Sequence changes in a nanobody designed against the co-chaperone Jac1

Target, the mitochondrial J-type co-chaperone Jac1 of Schizosaccharomyces pombe: FHSSSCQSEAKNFYKQFEGDISDPPPKGPFDIDLGALKSSYLRKMKTLHPDVAQGKDAALAQRDSAELSKAYNTLKAPLTRAEYILQLQGINPVSEDISNSDPEFLMEIMDVHENISASRDSPEKLLQLSQENQGRKVQEINEIRKAMESSNWDSALLYVNRLRYWNTIDKILHDL

Starting binder, a nanobody (VHH) of 119 residues: EVQLVESGGGLVQPGGSLTLSCAASGFTFSSNYLAWYRQAPGKKRELVAGITSGGSTVYMDSVKGRFTISRDNAKNSVYLQMNSLRAEDTAVYYCATRTWGSYTYMDVWGQGTLVTVSS

In silico complex, binder last:
């Protein structure tokens, strides 16, 4: 027996940083000390030095460094962190399009797109729209934190889907 | 001061029509979406219809085809034309908008206007 679980234990992203960051919700907080996470990541990357290893040992170090990088990049951003936490709970973080089932949210998205289109030639208005979108993201992140720390997974999924939309708006505004 | 004032509510028979008006003052009207909500006694407040700054509209399913939302930016006003009224449309109707910084709920509300649909 060598189930994939020995290799799959390295796939639990929080365990890659055990001792340096808190457990995920519901046991620990949603927020992560990003300084502690980055310091842990950099320290552990140094211990995966392939420069003294050849052949098999170098290949294992490369795989382990790639897994650590994926864990770091996933946990450092609120959206990908929240999606991962939902996956830990057995929940598919990508759900059906909520804009069709939530007319208030549909109105918000439509209005934002219309304002972006109308402001395309105004850097000042585009900056204002970007600042407003950061406010939307902060509010969704606050709701995700509250939902996950109270084990309200249906609400967490709802707000993760809303945050995903606002992250897409961010990309649109950035690429203008 | 930022204000929304609804008018046009009243008593009407089933199958009848009413037009609600919402006059806005004290803020720049043109960049905000506006919506009508309603609340029946003992019920949660619910969205009825919304209109974006560019004129796109959304309706709850139970009012589609019967209600029409519109806006007149020159008059800083939003309207709700209600046709084919039913008893379940009885509620206090509120006009609402949000200002910058309130992205999860409406933060400016009118006082409401009562619509009663009864024989």
């Amino acid at each position: 027996f060598h189930s994939s679980s020995c290799q799959s234990e390295a796939k639990n992203f929080y365990k890659q940083f055990e001792g340096d960051i808190s457990d995920p919700p519901p046991k620990g907080p949603f927020d992560i000390d990003l300084g502690a996470l980055k310091s842990s990541y950099l320290r552990k990357m140094k211990t995966l030095h392939p420069d003294v290893a050849q052949g098999k040992d170098a290949a294992l170090a490369q795989r382990d460094s790639a897994e650590l990088s994926k864990a770091y990049n996933t946990l450092k951003a609120p959206l990908t962190r929240a999606e991962y936490i939902l996956q830990l709970q057995g929940i598919n973080p990508v759900s059906e399009d909520i804009s069709n089932s939530d007319p208030e949210f549909l109105m918000e998205i439509m209005d934002v797109h219309e304002n972006i289109s109308a402001s395309r030639d105004s850097p000042e208005k585009l900056l204002q729209l970007s600042q407003e979108n950061q406010g939307r993201k902060v509010q969704e992140i606050n709701e995700i934190r509250k939902a996950m720390e109270s084990s309200n997974w249906d609400s967490a999924l709802l707000y993760v889907n809303r945050l995903r939309y606002w992250n897409t708006i961010d990309k649109i505004l950035h690429d203008l | 001061e930022v204000q929304l004032v609804e008018s046009g509510g009243g008593l009407v028979q089933p199958g009848g029509s009413l037009t609600l008006s919402c006059a806005a003052s004290g803020f720049t009207f043109s960049s905000n979406y506006l919506a009508w909500y309603r609340q029946a006694p003992g019920k949660k407040r619910e969205l009825v219809a919304g209109i974006t700054s560019g004129g796109s509209t959304v309706y709850m399913d139970s009012v589609k085809g019967r209600f029409t939302i519109s806006r007149d930016n020159a008059k800083n006003s939003v309207y709700l034309q209600m046709n084919s009224l039913r008893a379940e449309d009885t509620a206090v109707y509120y006009c609402a908008t949000r200002t910058w910084g309130s992205y999860t709920y409406m933060d400016v509300w009118g006082q409401g206007t009562l619509v009663t649909v009864s024989s």

The site is a helical surface of Jac1 running from Pro103 to Gln139. It combines a hydrophobic patch (Pro103, Leu106, Met107 and Met110) with acidic residues such as Glu104, Asp111 and Glu114. The starting binder meets this region with CDR1, CDR2 and part of its framework, while CDR3 lies along the target's Gln131 to Gln139. Numbering is sequential in each chain and follows no antibody scheme.

All structures are computed, and the effect of each replacement is inferred from the predicted interface rather than measured. Each trial is made on, and compared with, the best design so far, called the baseline.

Trial 1 is Y33H, in CDR1. After this replacement, the binder is predicted to hold on to the target more loosely than the baseline does. The binder's Tyr33 rests against target Met107 and Asp111. Histidine keeps both partners and adds a hydrogen bond to Asp111, but its smaller, more polar ring may cover the methionine less well, a loss the new bond apparently does not repay. Tyrosine is retained.

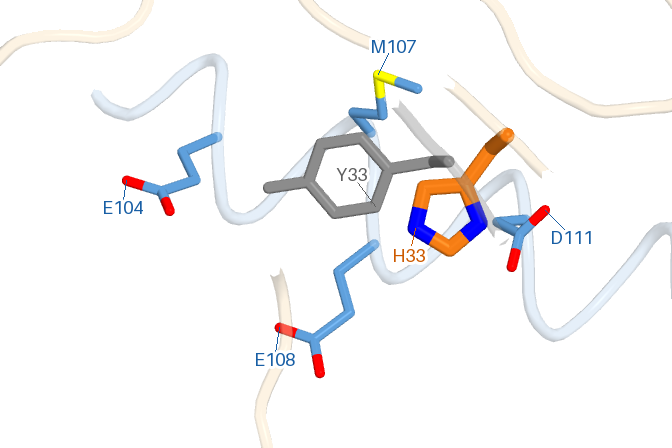
Y33H, with the old side chain in gray, the new one in orange, and target residues Glu104, Met107, Glu108 and Asp111 in blue. These views use one predicted model apiece and draw its polar contacts as dashes; the text follows the consensus of the predictions, so the two can differ.

Trial 2 is S31E/S102K, in CDR1 and CDR3. Relative to the baseline, the pair seems in the prediction to favor complex formation. The binder's Ser31 only grazes target Asp111 and Asn115, whereas Glu31 forms a salt bridge with target Lys125 and a backbone hydrogen bond to Asn115. The binder's Lys102 lies against target Gln131, where serine had no lasting contact. Nearby, binder Trp100 gains contact with target Arg136, and binder Tyr103 with target Gln131 and Gln134. Both the charge pairing and the closer fit of CDR3 may contribute, and their effects cannot be separated. The variant becomes the baseline.

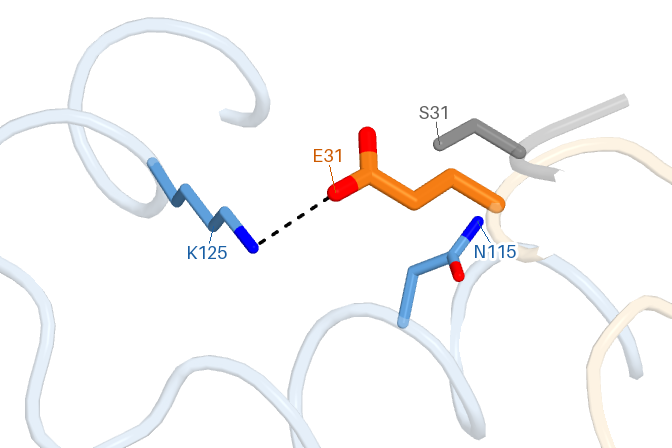
S31E, shown with target residues Asn115 and Lys125.

Trial 3 is S53Y/V58F, in CDR2. Relative to the baseline, it is predicted to make the nanobody a far poorer binder. The side chain of binder Ser53 hydrogen bonds to target Asp111 and Asn115. Tyrosine keeps only the backbone bond to Asp111 and lies against the target's Glu114, Asn115 and Ala118. Binder Phe58 touches target Met107, as valine does, and also Pro103. Contacts shift elsewhere too, with binder Leu47 leaving target Glu104 and meeting Met107, and binder Ala35 losing that methionine. The larger rings may force a less favorable seating while sacrificing the serine's hydrogen bonds, though neither replacement is tested alone. Both are discarded.

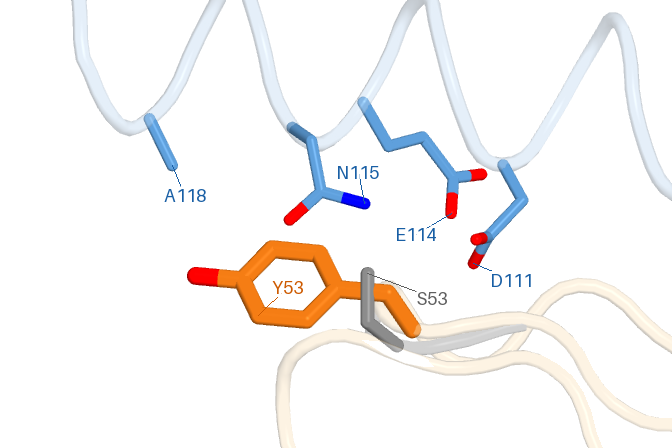
S53Y, shown with target residues Asp111, Glu114, Asn115 and Ala118.

Trial 4 is T99V/G101S, in CDR3. This variant is computed to engage the target more strongly than the baseline does. Binder position 99 has no persistent contact before or after, and position 101 gives up the glycine's faint touch on target Glu132. The gain appears next door, where the backbone of binder Lys102 now hydrogen bonds to the backbone of target Glu132. The effect is therefore probably indirect, perhaps through a loop that is less flexible or better shaped for the helix. Both replacements are carried forward.

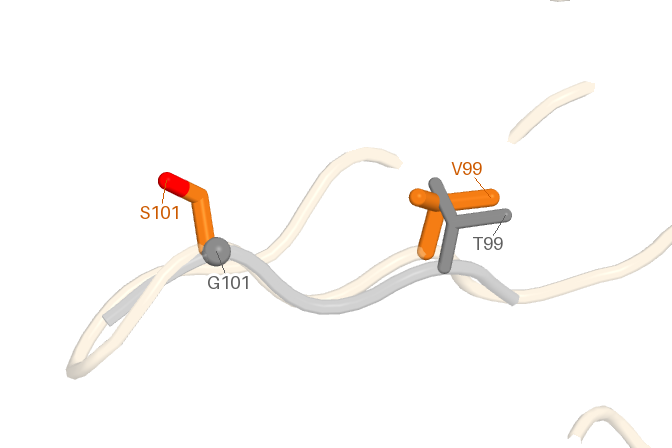
T99V/G101S, with no target residue near enough to be drawn.

Trial 5 is E31S/N32R/T104G. The prediction suggests that, relative to the baseline, it is likely neutral for binding. Binder position 31 exchanges its salt bridge with target Lys125 for a backbone hydrogen bond to Asn115. Binder Arg32 forms a salt bridge with target Glu132, where asparagine had no regular partner, and binder Gly104 brushes target Gly135, where threonine had none either. Elsewhere, binder Trp100 picks up target Glu108 and Gln139, while binder Ala35, Leu47 and Val58 lose some packing. The gains and losses may roughly cancel, and the baseline stands.

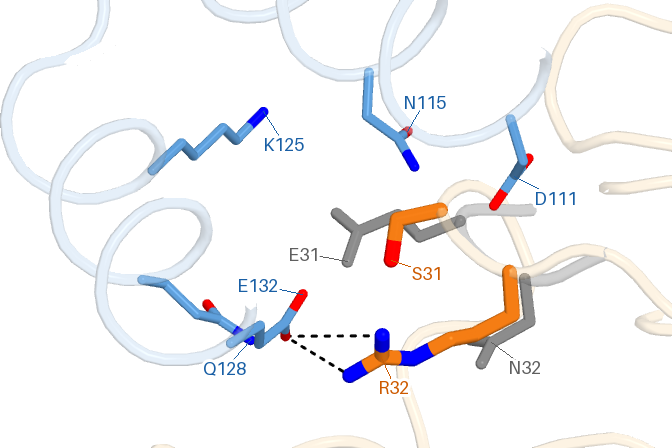
E31S/N32R, shown with target residues Asp111, Asn115, Lys125, Gln128 and Glu132.

Trial 6 is E31S/N32W. After these replacements, the binder is expected to hold the target more loosely than the baseline does. Unlike asparagine, binder Trp32 reaches the target, lying against Asp111, Asn115, Leu129 and Glu132 and hydrogen bonding to the last. However, the salt bridge to target Lys125 is gone, and binder Ala35 loses target Met107. Fitting a bulky indole among mostly polar groups may cost more in displaced water than the added contact returns. Neither replacement is kept.

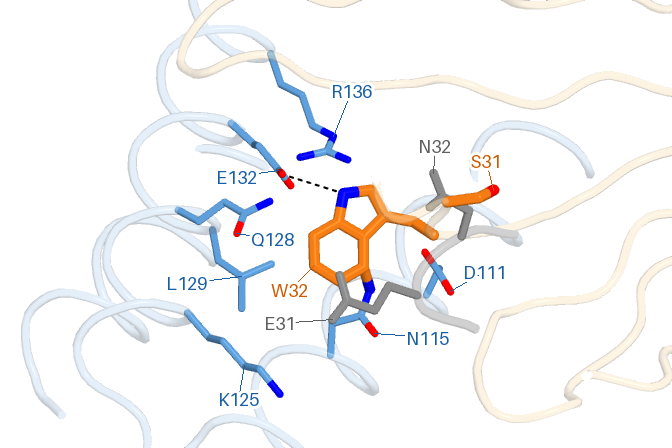
E31S/N32W, shown with target residues including Asp111, Asn115, Lys125, Leu129 and Glu132.

Trial 7 is T52I, in CDR2. Relative to the baseline, it seems, as modelled, to disfavor complex formation slightly. Binder Thr52 sits against target Met110 and Asp111 and hydrogen bonds to Glu114. Isoleucine keeps the packing and extends it to target Met107, but has no hydroxyl for that bond. Binder Gly54 and Ser56 also lose their hydrogen bonds to target Glu114. The extra hydrophobic contact may offset part of the damage to this polar network. Threonine stays.

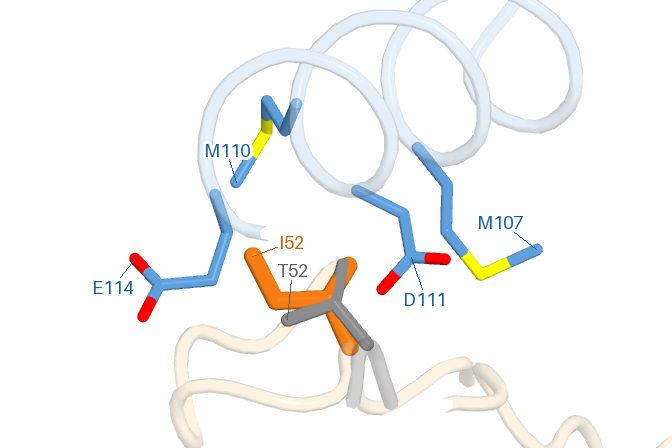
T52I, shown with target residues Met107, Met110, Asp111 and Glu114.

Trial 8 is E31S/N32R. Relative to the baseline, it is predicted to yield a roughly equivalent binder. As in trial 5, the bridge to target Lys125 is lost, binder Ser31 makes a backbone hydrogen bond to target Asn115, and binder Arg32 pairs with target Glu132. Losses elsewhere include the bond from binder Ser53 to target Asn115. The similar outcome implies that T104G matters little in trial 5. The variant differs from that of trial 6 only at binder position 32, where arginine fares better than tryptophan, plausibly because a flexible cation suits the acidic surroundings. The baseline is unchanged.

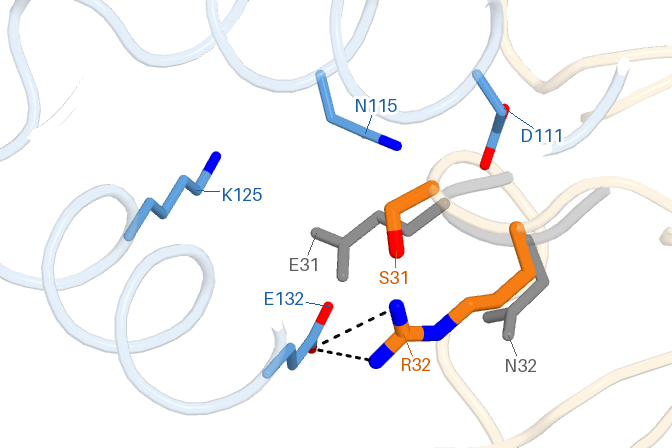
E31S/N32R, shown with target residues Asp111, Asn115, Lys125 and Glu132.

Trial 9 is Y33W/V99I. This variant is predicted to engage the target slightly more strongly than the baseline does. Binder Trp33 keeps the tyrosine's contacts with target Met107 and Asp111 and adds a hydrogen bond to Glu108. An indole offers both a donor group and a broad face for the methionine, which fits the poorer showing of the small histidine ring here. Binder Ile99, like valine, has no sustained contact with the target, but an indirect contribution cannot be excluded. Both replacements enter the baseline.

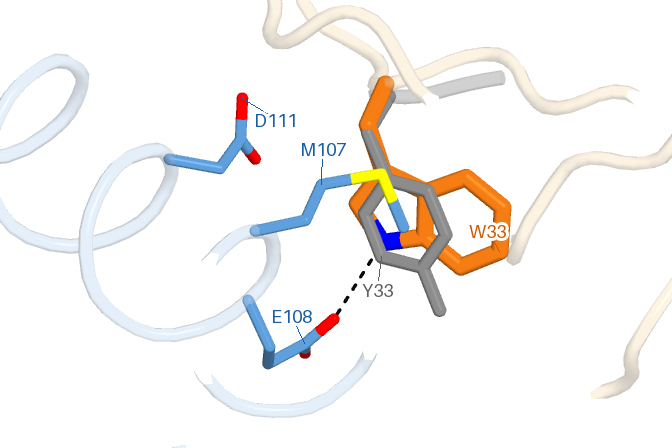
Y33W, shown with target residues Met107, Glu108 and Asp111.

Trial 10 is E31S/N32Y/I99V. By the prediction, it is likely slightly detrimental to binding relative to the baseline. Binder Ser31 only skims target Asn115 and cannot form the glutamate's salt bridge with Lys125. Binder positions 32 and 99 have no stable contact before or after, and binder Trp33 loses its hydrogen bond to target Glu108. Giving up these polar interactions with little in return could explain the decline. The replacements are dropped.

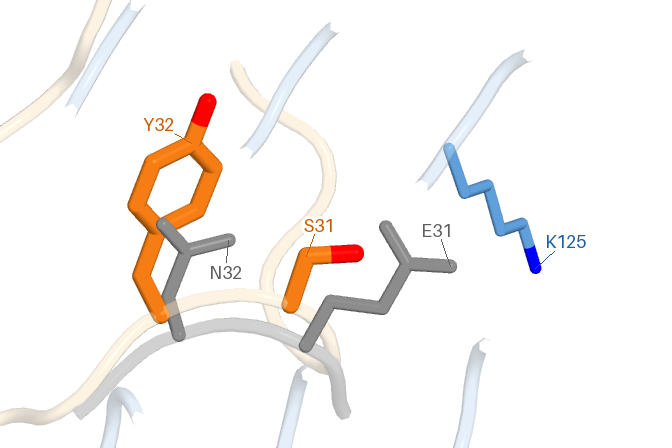
E31S/N32Y, shown with target residue Lys125.

Trial 11 is W100Q, in CDR3. After this replacement, the binder is predicted to hold on far more loosely than the baseline does. Binder Trp100 lies across target Glu132 and Arg136, whereas glutamine finds no lasting partner. Binder Ser101 takes up contact with target Glu132, but binder Lys102 loses its backbone bond there, and binder Arg98 comes close to the like-charged target Arg136. Further away, binder Glu31 loses its bridge to target Lys125, and binder Tyr37 its packing against target Glu104. Such widespread change suggests that the indole anchors CDR3 and helps to orient the whole nanobody. Tryptophan is retained.

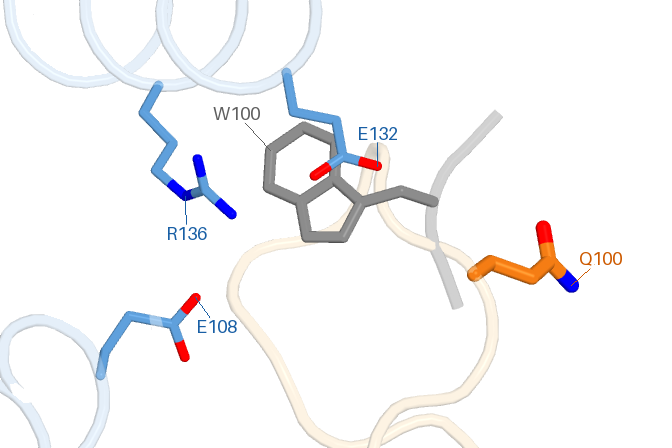
W100Q, shown with target residues Glu108, Glu132 and Arg136.

Trial 12 is S30D/E31R/N32Y, all in CDR1. Relative to the baseline, it seems to leave predicted complex formation essentially unaffected. Reversing the charge at binder position 31 removes the bridge to target Lys125, but the arginine lies along target Asn115 and pairs with Glu132 instead. Binder Asp30, like serine, makes no consistent contact, and binder Tyr32 scarcely reaches target Asp111. This edge of the site appears to offer a partner for either charge. The baseline is kept.

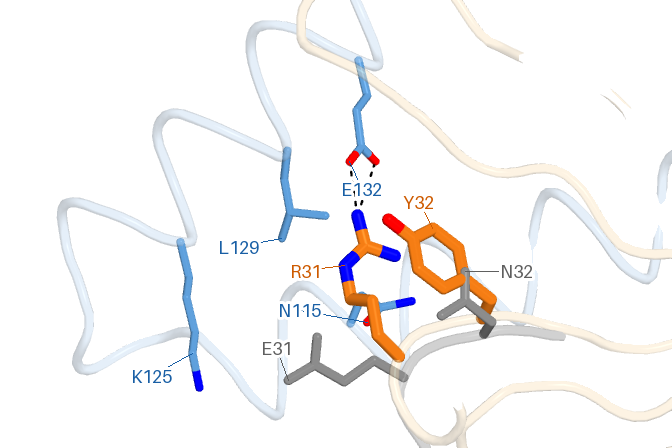
E31R/N32Y, shown with target residues Asn115, Lys125, Leu129 and Glu132.

Trial 13 is N32R/S101T. Relative to the baseline, it is expected to make the nanobody an about equally good binder. Binder Arg32 again gains a salt bridge with target Glu132, this time with binder Glu31 still present, while neither serine nor threonine at binder position 101 holds a contact. The contacts do not explain why the added bridge brings no benefit, although exposed ion pairs often contribute little in water. Neither replacement is adopted.

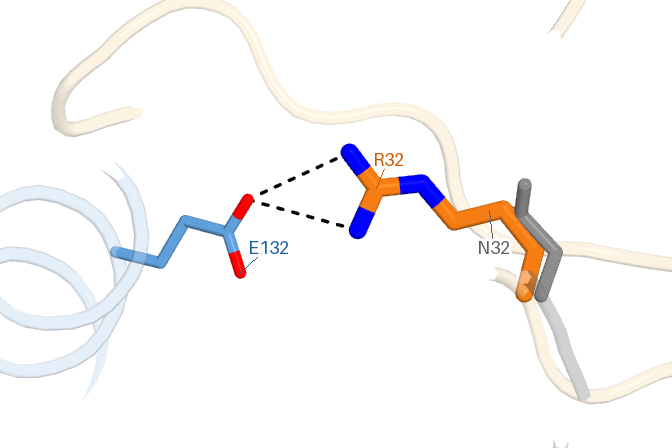
N32R, shown with target residue Glu132.

Trial 14 is T52H. This variant is predicted to engage the target far less strongly than the baseline does. Binder Thr52 fits against target Met107, Met110 and Asp111 while hydrogen bonding to Glu114. With histidine, the binder cannot be placed reliably on the target, so no new contacts can be described. Since isoleucine costs only a little, a reasonable inference is that this space accepts a branched side chain much more readily than a ring. Threonine remains.

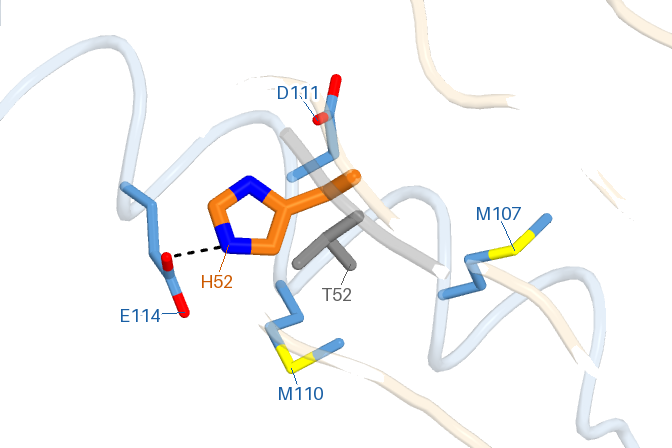
T52H, shown with target residues Met107, Met110, Asp111 and Glu114.

The best design overall is that of trial 9, which carries S31E/Y33W/T99I/G101S/S102K relative to the start. It is predicted to bind far better than the starting nanobody, and its interface is modelled with confidence.

Final binder: EVQLVESGGGLVQPGGSLTLSCAASGFTFSENWLAWYRQAPGKKRELVAGITSGGSTVYMDSVKGRFTISRDNAKNSVYLQMNSLRAEDTAVYYCATRIWSKYTYMDVWGQGTLVTVSS

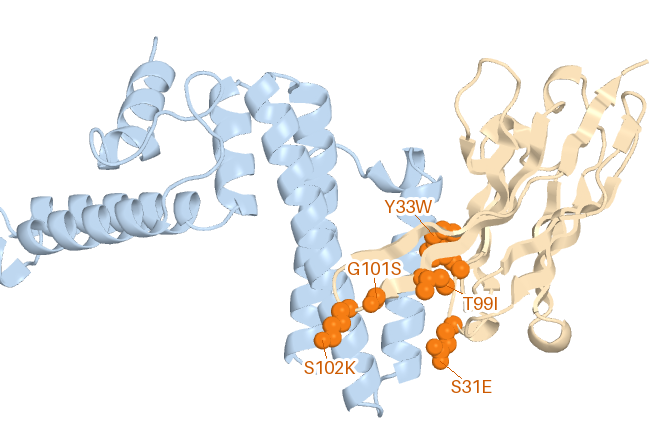
The final complex, with the target in pale blue, the binder in pale orange, and the side chains that differ from the start as orange spheres.

Against this target, the predictions favor large aromatic side chains at binder positions 100 and 33. Trp100 covers target Glu132 and Arg136, and Trp33 covers target Met107 while bonding to Glu108. In CDR2 they favor small residues, with binder Thr52, Ser53, Gly54 and Ser56 supplying hydrogen bonds to target Asp111, Glu114 and Asn115. Binder Ala35, Tyr37, Leu47 and Val58 complete the packing around target Pro103 to Met107, and binder Arg98 pairs with target Glu108, although none of these is tested alone.

The predictions also favor a CDR3 whose backbone meets target Glu132, and a charged residue in CDR1, either glutamate at 31 facing target Lys125 or arginine at 31 or 32 facing target Glu132, with no evident gain from combining Glu31 and Arg32. They argue against glutamine at binder position 100, histidine at 33 or 52, tryptophan at 32, aromatic rings at 53 and 58 together and, more mildly, exchanging Thr52 for isoleucine.